Designing a minibinder against a Bursaphelenchus Apple domain-containing protein

A valine ends the target's chain, placing a greasy side chain beside the negative charge of a free C-terminus. It lies in a site of mixed aromatic and charged residues on an Apple domain-containing protein from Bursaphelenchus. All structures and outcomes described here were predicted by computer, and none came from an assay.

The target sequence was: MFVMCAPSTSTVEEVPSSEESTNYTSENASKTNTLQRSRISTSALDFSTLLRLPRYLQTAMIFCLLITTTVSRSAVTAKCYFFGPGTTISGSDYRREYGITRKECAESCKHDVCCMGFEFVEGQCTLKSKSLNGTITPLPNAFFGLCLDFDDEDRDRFWDHELGGKLLSSKPDISKESCIEFCGYQEDAIIYSWKTHDELDPEGQGHCECLSVLHSIRLSFGSTSGFLV

The starting binder, of 84 residues, was: MSSLFFGLFFPFDGFDSKEFMKEMAEDLVERYLRIHPKLSEEKREEIIQIEREEYEKYSKNVNEESFRELYEALRKKFKAVVRR

Backbone model:
Amino acid sequence: MFVMCAPSTSTVEEVPSSEESTNYTSENASKTNTLQRSRISTSALDFSTLLRLPRYLQTAMIFCLLITTTVSRSAVTAKCYFFGPGTTISGSDYRREYGITRKECAESCKHDVCCMGFEFVEGQCTLKSKSLNGTITPLPNAFFGLCLDFDDEDRDRFWDHELGGKLLSSKPDISKESCIEFCGYQEDAIIYSWKTHDELDPEGQGHCECLSVLHSIRLSFGSTSGFLV
Amino acid sequence: MSSLFFGLFFPFDGFDSKEFMKEMAEDLVERYLRIHPKLSEEKREEIIQIEREEYEKYSKNVNEESFRELYEALRKKFKAVVRR
Repeated sequence: MFVMCAPSTSTVEEVPSSEESTNYTSENASKTNTLQRSRISTSALDFSTLLRLPRYLQTAMIFCLLITTTVSRSAVTAKCYFFGPGTTISGSDYRREYGITRKECAESCKHDVCCMGFEFVEGQCTLKSKSLNGTITPLPNAFFGLCLDFDDEDRDRFWDHELGGKLLSSKPDISKESCIEFCGYQEDAIIYSWKTHDELDPEGQGHCECLSVLHSIRLSFGSTSGFLV
Repeated sequence: MSSLFFGLFFPFDGFDSKEFMKEMAEDLVERYLRIHPKLSEEKREEIIQIEREEYEKYSKNVNEESFRELYEALRKKFKAVVRR
């Protein structure tokens, strides 16, 4: 998750998550080079095979891939959720941009694979990495956003993060997909938060929570969370 | 403060744009149909029709308030359809 997002500057937050509490991050923090193979698995497979072909076939296959990806990518855009005015979320700052609009701030995050969120305060845009781990707090004239990855299958989920908030209902021992459906039927639920019982089996059974108000986002390996709306 | 916000693909500067309002409404339809794959064809058509009607109503004067009101109206009505 963090491989592409370990900044060379490593500003104040070289160990961005409050550092101490992150066993999963200590694993990944000491290995800042964790590739995101799941998002590009198909392309990785194609590239490996492509290298073995004769030159003219390589050219033809690359051309076809470019045409296909060009059409597909133009339809896929990262989705962001906006919050505010009057609130922010702390942590994981890795870049600041000044003198831009809220729209431009969100676009910067959407087009940066390392970005999971942003804060916008009076023309100042602060991008936040995928190590985000913080609590929503008041800040006059502030907005913040949380952005999903480009993967179509994961449009409605934040991987390895737990959204925390006002609990409406819960259900033990169900799959991730069943959790999303279960929470979708809850009248006031707008958030689902699911955590596998076994991190070695992330697609197995887990604990499901349905929430109505967002209070925090935590780095939590084996968790999947998202907005139902 | 009860309710939260609308997610989606939106910059706040787009709240005065019919295009972004339509994109939000269509995304809500897509999400509800995805979350509830077992809906009958009648209920799926009902959700689509609700979006059309509410969008027509709220898109006459696009601003932050009407954007939020459309979102809340759709959320409530879609939930009512799926819970029946």

The binder met the target through an N-terminal loop, helix 1, the loop after it and helix 3. Each round tested substitutions on the current lead, initially this starting design. Substitutions always refer to the binder.

Round 1 tried S2G/L8Y/R83Y. S2 had grazed target V213, L8 had hydrogen-bonded backbone to backbone with target C80, and R83 had bonded to the backbone of target Y185. The set was predicted to be harmless, and the lead stood. In a shifted pose, Y83 lay against target G184 and Y185, perhaps offsetting lost hydrogen bonds.

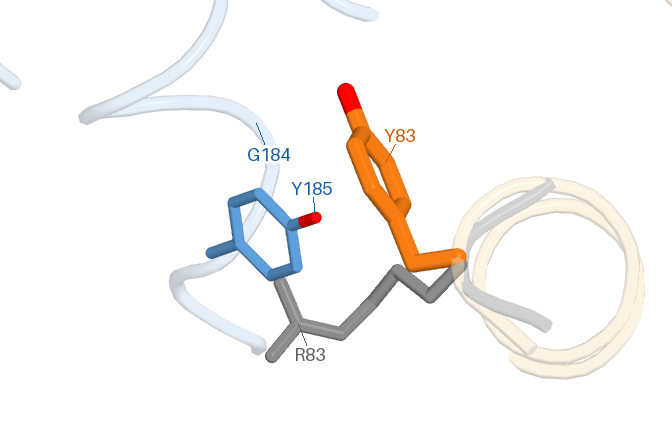
R83Y near target G184 and Y185, with the old side chain gray, the new one orange and target residues blue. Dashes in these pictures mark polar contacts in a single prediction; some don't hold up in repeat predictions, and the text doesn't count them.

Round 2 made Y71D/R75A in helix 3, where both residues had rested on the target's terminal V229. The variant was a poorer predicted binder, with no reliable pose. Removing two long side chains probably uncovered the valine, and the aspartate may have repelled the terminal carboxylate.

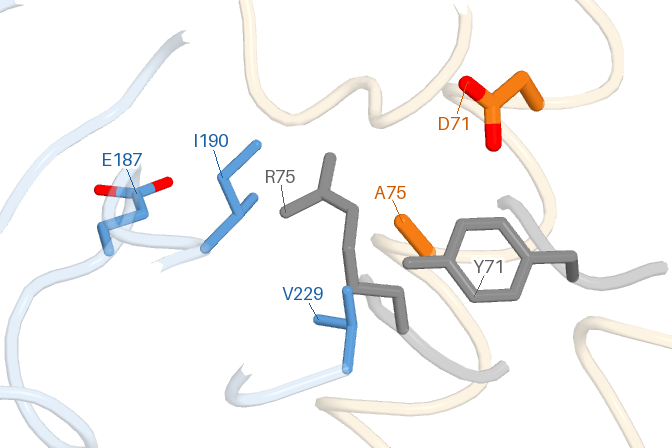
R75A and Y71D, with target E187, I190 and V229.

F9Y/R83E followed in round 3. Loop residue F9 had leaned on target K110, while R83 bonded to the target's Y185 backbone. The pair was predicted to be harmful and left the placement uncertain. Glutamate cannot donate arginine's hydrogen bond, but round 1 had tolerated that loss, so a negative charge near target E187 was a likelier cause.

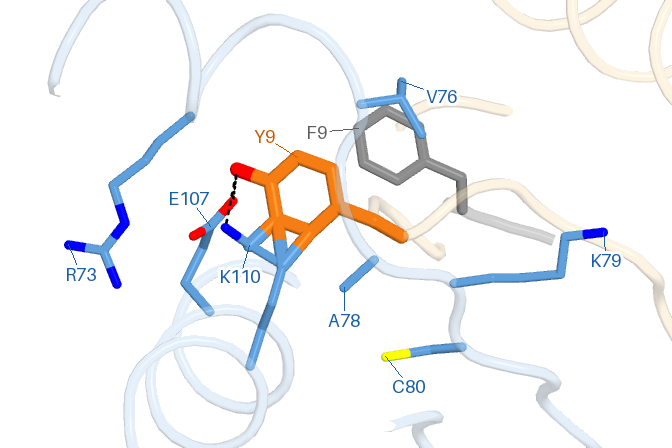
F9Y, with target residues including K79, C80 and K110.

Round 4 combined F10V/R31Q/R75L. F10 had touched target F82, and R75 target V229. R31, in helix 1, had hydrogen-bonded to target Y81 and the V229 backbone and formed a salt bridge with D156. A poorer predicted binder resulted, without a dependable pose. Glutamine lacks arginine's reach and charge, though the other substitutions may have shared the blame.

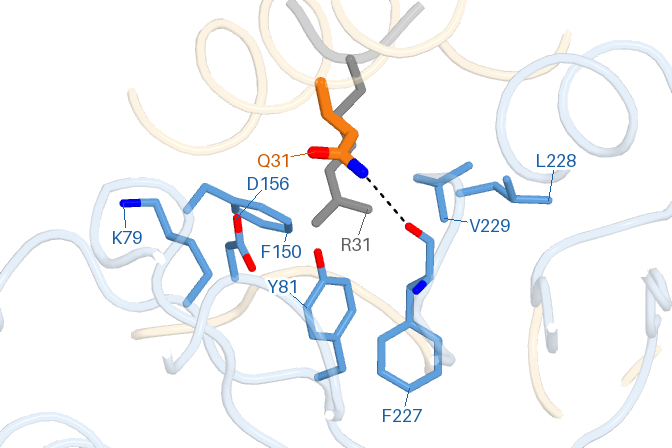
R31Q, with target K79, Y81, D156 and V229.

In round 5, F9M/D13N/Y71I replaced residues that had contacted target K110, K103 and V229, respectively. The change was predicted to be harmless, and the lead was retained. The binder shifted, M9 only brushed the target, and N13 and I71 found no lasting partner. The original side chains thus seemed dispensable at this stage.

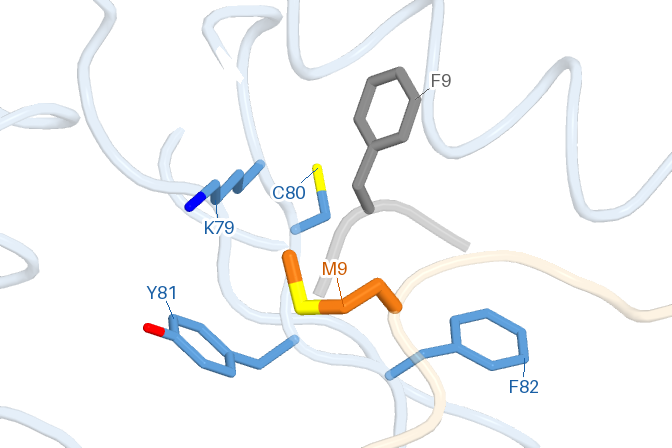
F9M, with target K79, C80, Y81 and F82.

Round 6 introduced S2H/D27Y/L28D/I35D. Besides the peripheral S2, these altered helix 1, where D27 had paired with target K79, L28 had touched V229 and I35 had touched L228. The prediction was that they were harmful, and no pose was convincing. A salt bridge had been removed and acids placed against hydrophobic residues, either of which could have been costly.

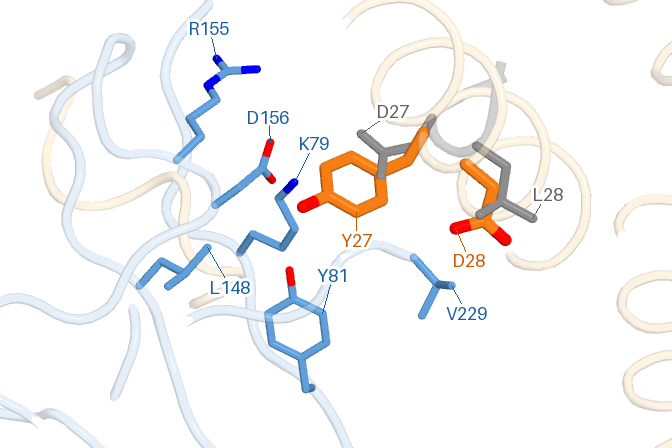
D27Y and L28D, with target K79, Y81 and V229.

Round 7 tested I35D/Y71K, at the contacts with target L228 and V229. This was a poorer predicted binder that could not be placed with confidence. Since Y71 had proved replaceable by isoleucine, the likely problem was putting charge, which is costly to strip of water, on a nonpolar patch.

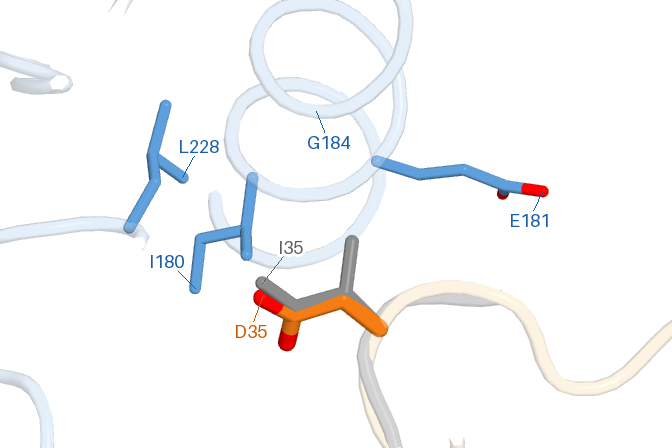
I35D, with target I180, E181, G184 and L228.

Round 8 paired P11Y/H36F. P11 had just reached target K103, and H36, following helix 1, had lain on target G184 and Y185. The pair was predicted to be helpful and entered the lead. The pose moved, with F36 covering those residues and E181 too, while Y11 made no stable contact. A nonpolar ring plausibly suited the surface left open by glycine, although neither substitution was tested alone.

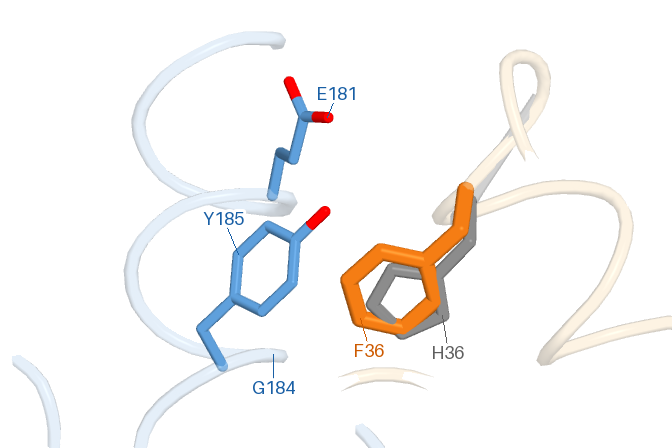
H36F, with target E181, G184 and Y185.

Round 9 applied D13E/L28S/I35E. In the current lead, D13 formed a salt bridge with target R102, L28 touched V229 and I35 touched I180. The variant was a poorer predicted binder, its pose unresolved. Polar groups had again replaced hydrophobic contacts on helix 1, which probably mattered, as the longer acid at position 13 may have.

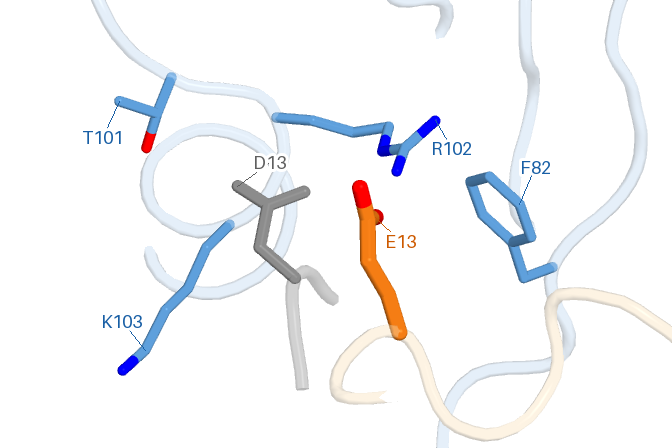
D13E, with target F82, T101, R102 and K103.

Round 10 brought G7N/L8F/Y32A. The G7 backbone had bonded to that of target F82, L8 had contacted Y81 and V229, and Y32 in helix 1 had contacted V229. This better predicted binder became the current lead. F8 met target Y81, while N7 and A32 made only glancing contacts. As the pose shifted, binder L28 and Y71 left V229 and R31 gained a hydrogen bond to the target's L228 backbone. Trimming the tyrosine may have let helix 1 settle differently.

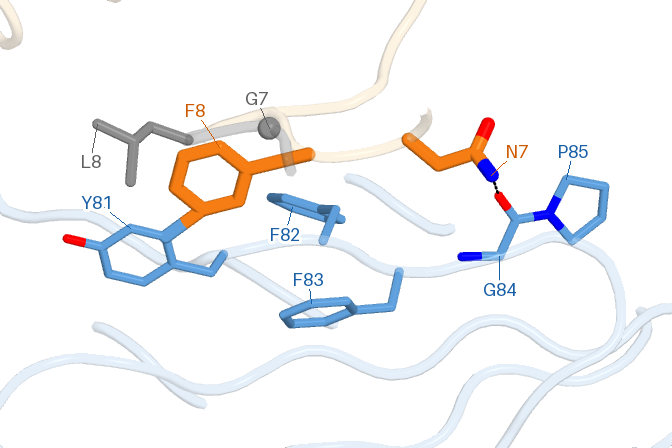
L8F and G7N, with target Y81, F82 and F83.

In round 11 came R31I/R75Y. R31 had engaged target Y81, D156, L228 and V229, while R75 had touched V229 and bonded to the E187 backbone. The pair was predicted to be very harmful, and no credible pose remained. Arginine offers both a hydrocarbon stem and a charged hydrogen-bonding tip, and this part of the target appeared to use both.

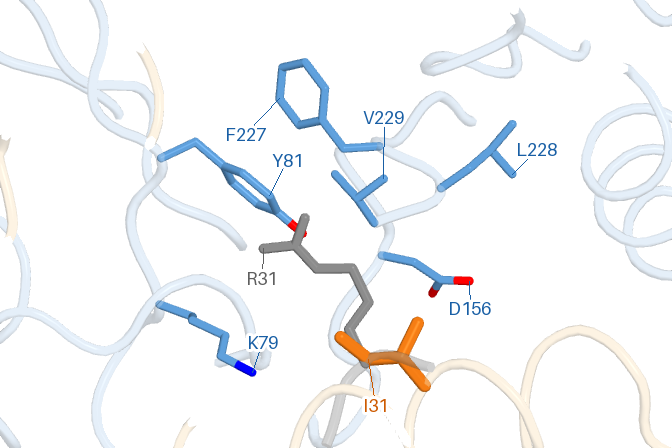
R31I, with target Y81, D156, L228 and V229.

Round 12 examined L4M/N7D/F36W/R83K. L4 had no regular partner, N7 skimmed target F82 and F83, F36 covered G184 and Y185, and R83 contacted Y185 and E187. The outcome was a far poorer predicted binder with no trustworthy pose. Tryptophan may have been too bulky or lysine too short, but the causes could not be separated.

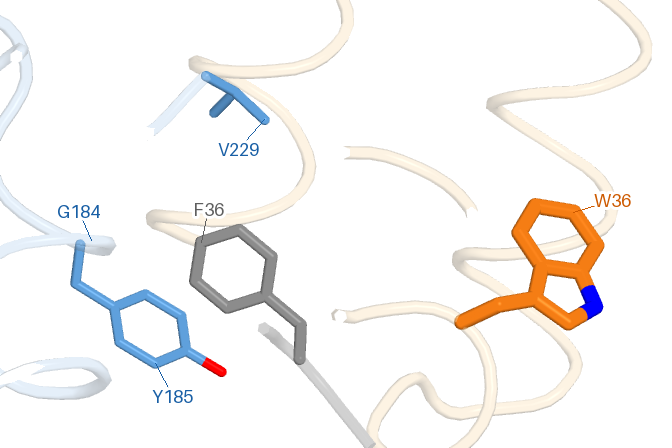
F36W, with target G184, Y185 and V229.

Round 13 made F5Y/D27N/A32P/R34F. F5 had been free of the target and A32 barely reached V229, whereas D27 and R34 formed salt bridges with target K79 and D156. The set was predicted to be strongly harmful, leaving the pose in doubt. It removed the charges behind both bridges, and proline probably disrupted helix 1.

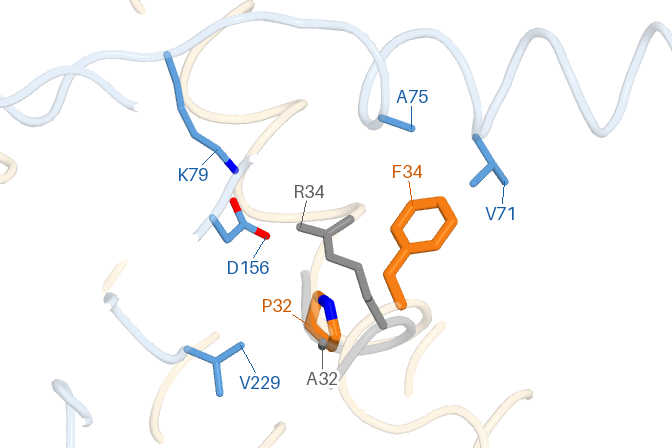
R34F and A32P, with target K79, D156 and V229.

N7F/D13S/F36L made up round 14. N7 and D13 had only light contacts, with target F82, F83 and K103, while F36 sat on G184 and Y185. The variant was a much poorer predicted binder and had no settled placement. Branched leucine may have fitted that surface less well than a flat ring.

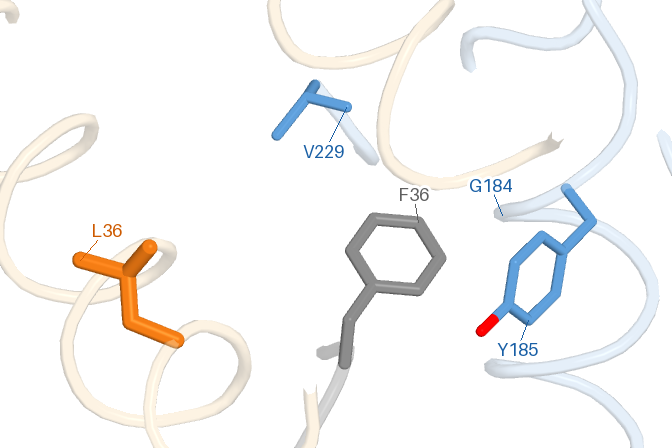
F36L, with target G184, Y185 and V229.

Round 15 tried L4V/R31K/F36L, changing the unengaged L4, the arginine spanning target Y81, D156 and L228, and the ring on G184 and Y185. These were predicted to be very harmful, again without a reliable pose. Lysine keeps the charge but lacks arginine's flat, branching tip. Because F36L recurred, however, the loss could not be assigned to R31K.

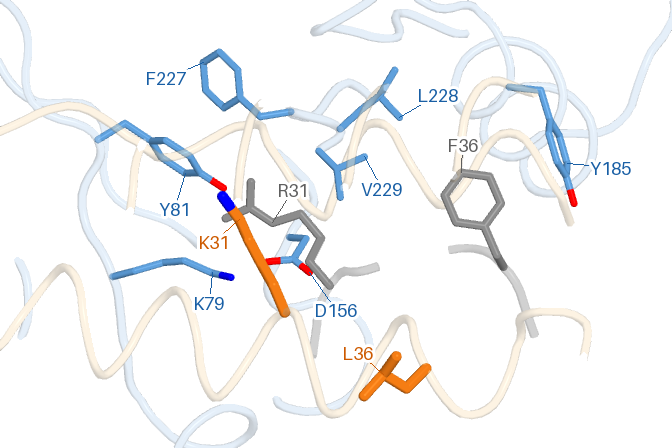
R31K and F36L, with target Y81, D156, Y185 and V229.

Round 16 altered the N-terminal loop with L4N/F5R/F6N/F10D. Of the old residues, only F10 had held steady contacts, with target K79 and Y81. The result was a far better predicted binder and took over as the current lead. The new side chains scarcely met the target, D10 merely grazing R102. In the shifted pose, however, Y11 reached target P85, and D13 hydrogen-bonded to the backbones of R102 and K103. Shedding hydrophobic groups may have freed the loop to adopt this arrangement. Since F10V had been part of a harmful set, simply removing that ring seemed an insufficient explanation.

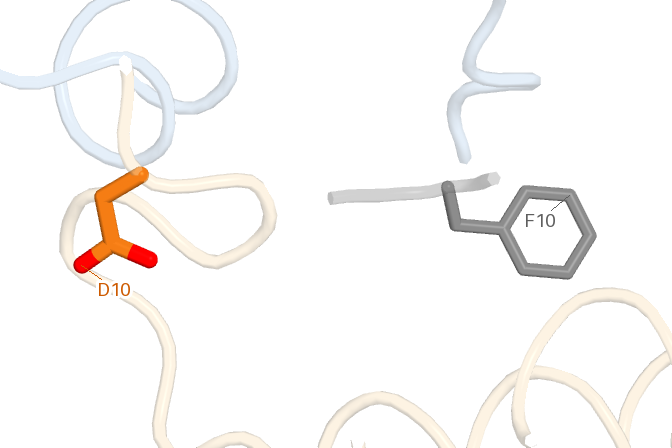
F10D, with no target residue near enough to be drawn.

Round 17 tested D13E/G14L/F15W/F20Y. D13 had lain along target T101 to K103 with G14 lightly alongside, F15 had touched F82 and K103, and F20 had touched F82. The substitutions were predicted to be severely harmful. E13 paired with target K110 but approached the like-charged E107, W15 met F82 and R102, and L14 and Y20 had no steady contact. Binder Y11 also lost its hold. The larger side chains probably pushed the loop out of register.

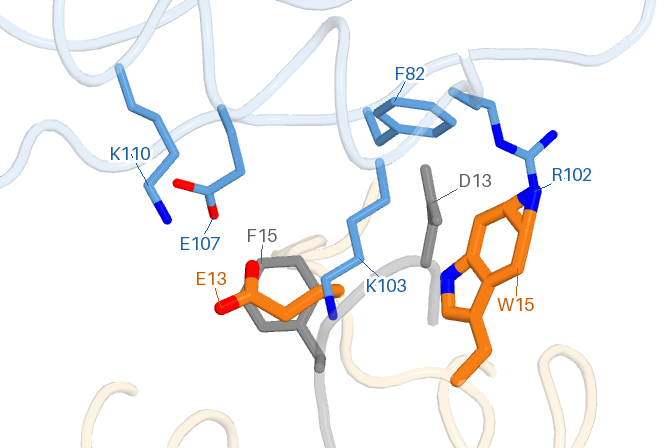
D13E and F15W, with target F82, R102, K103, E107 and K110.

The best design was that of round 16, carrying L4N/F5R/F6N/G7N/L8F/F10D/P11Y/Y32A/H36F. It was a far better predicted binder than the start, with a confidently modelled interface.

Its sequence was: MSSNRNNFFDYFDGFDSKEFMKEMAEDLVERALRIFPKLSEEKREEIIQIEREEYEKYSKNVNEESFRELYEALRKKFKAVVRR

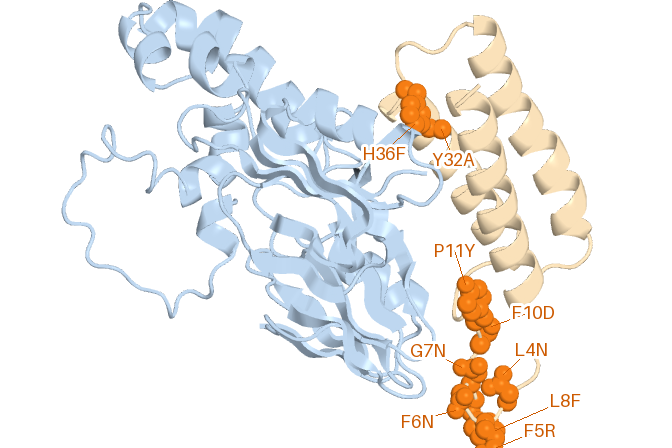
The final complex, with the target pale blue, the binder pale orange and side chains changed from the start as orange spheres.

The predictions favored a binder that surrounded the target's C-terminus with nonpolar contacts and hydrogen bonds, though every substitution was judged in combination. On helix 1, they favored arginine at 31 against target Y81, D156 and L228, a hydrophobic residue at 35 against I180 and L228, and phenylalanine just beyond, at 36, over G184 and Y185. Binder D27, E30 and R34 supplied opposite charges for target K79, R155 and D156. On helix 3, the long basic side chains of R75, K79 and R83 bonded to the target backbone between G184 and A189.

In the N-terminal region, the predictions favored polar residues at 4 to 6 and 10, an aromatic at 11 against target P85 and F143, a short aspartate at 13 beside R102 and K103, and phenylalanines at 15 and 20 on F82. They disfavored variants with acids at 35, replacements for R31, R75 or F36, proline within helix 1, or extra bulk at 13 to 15.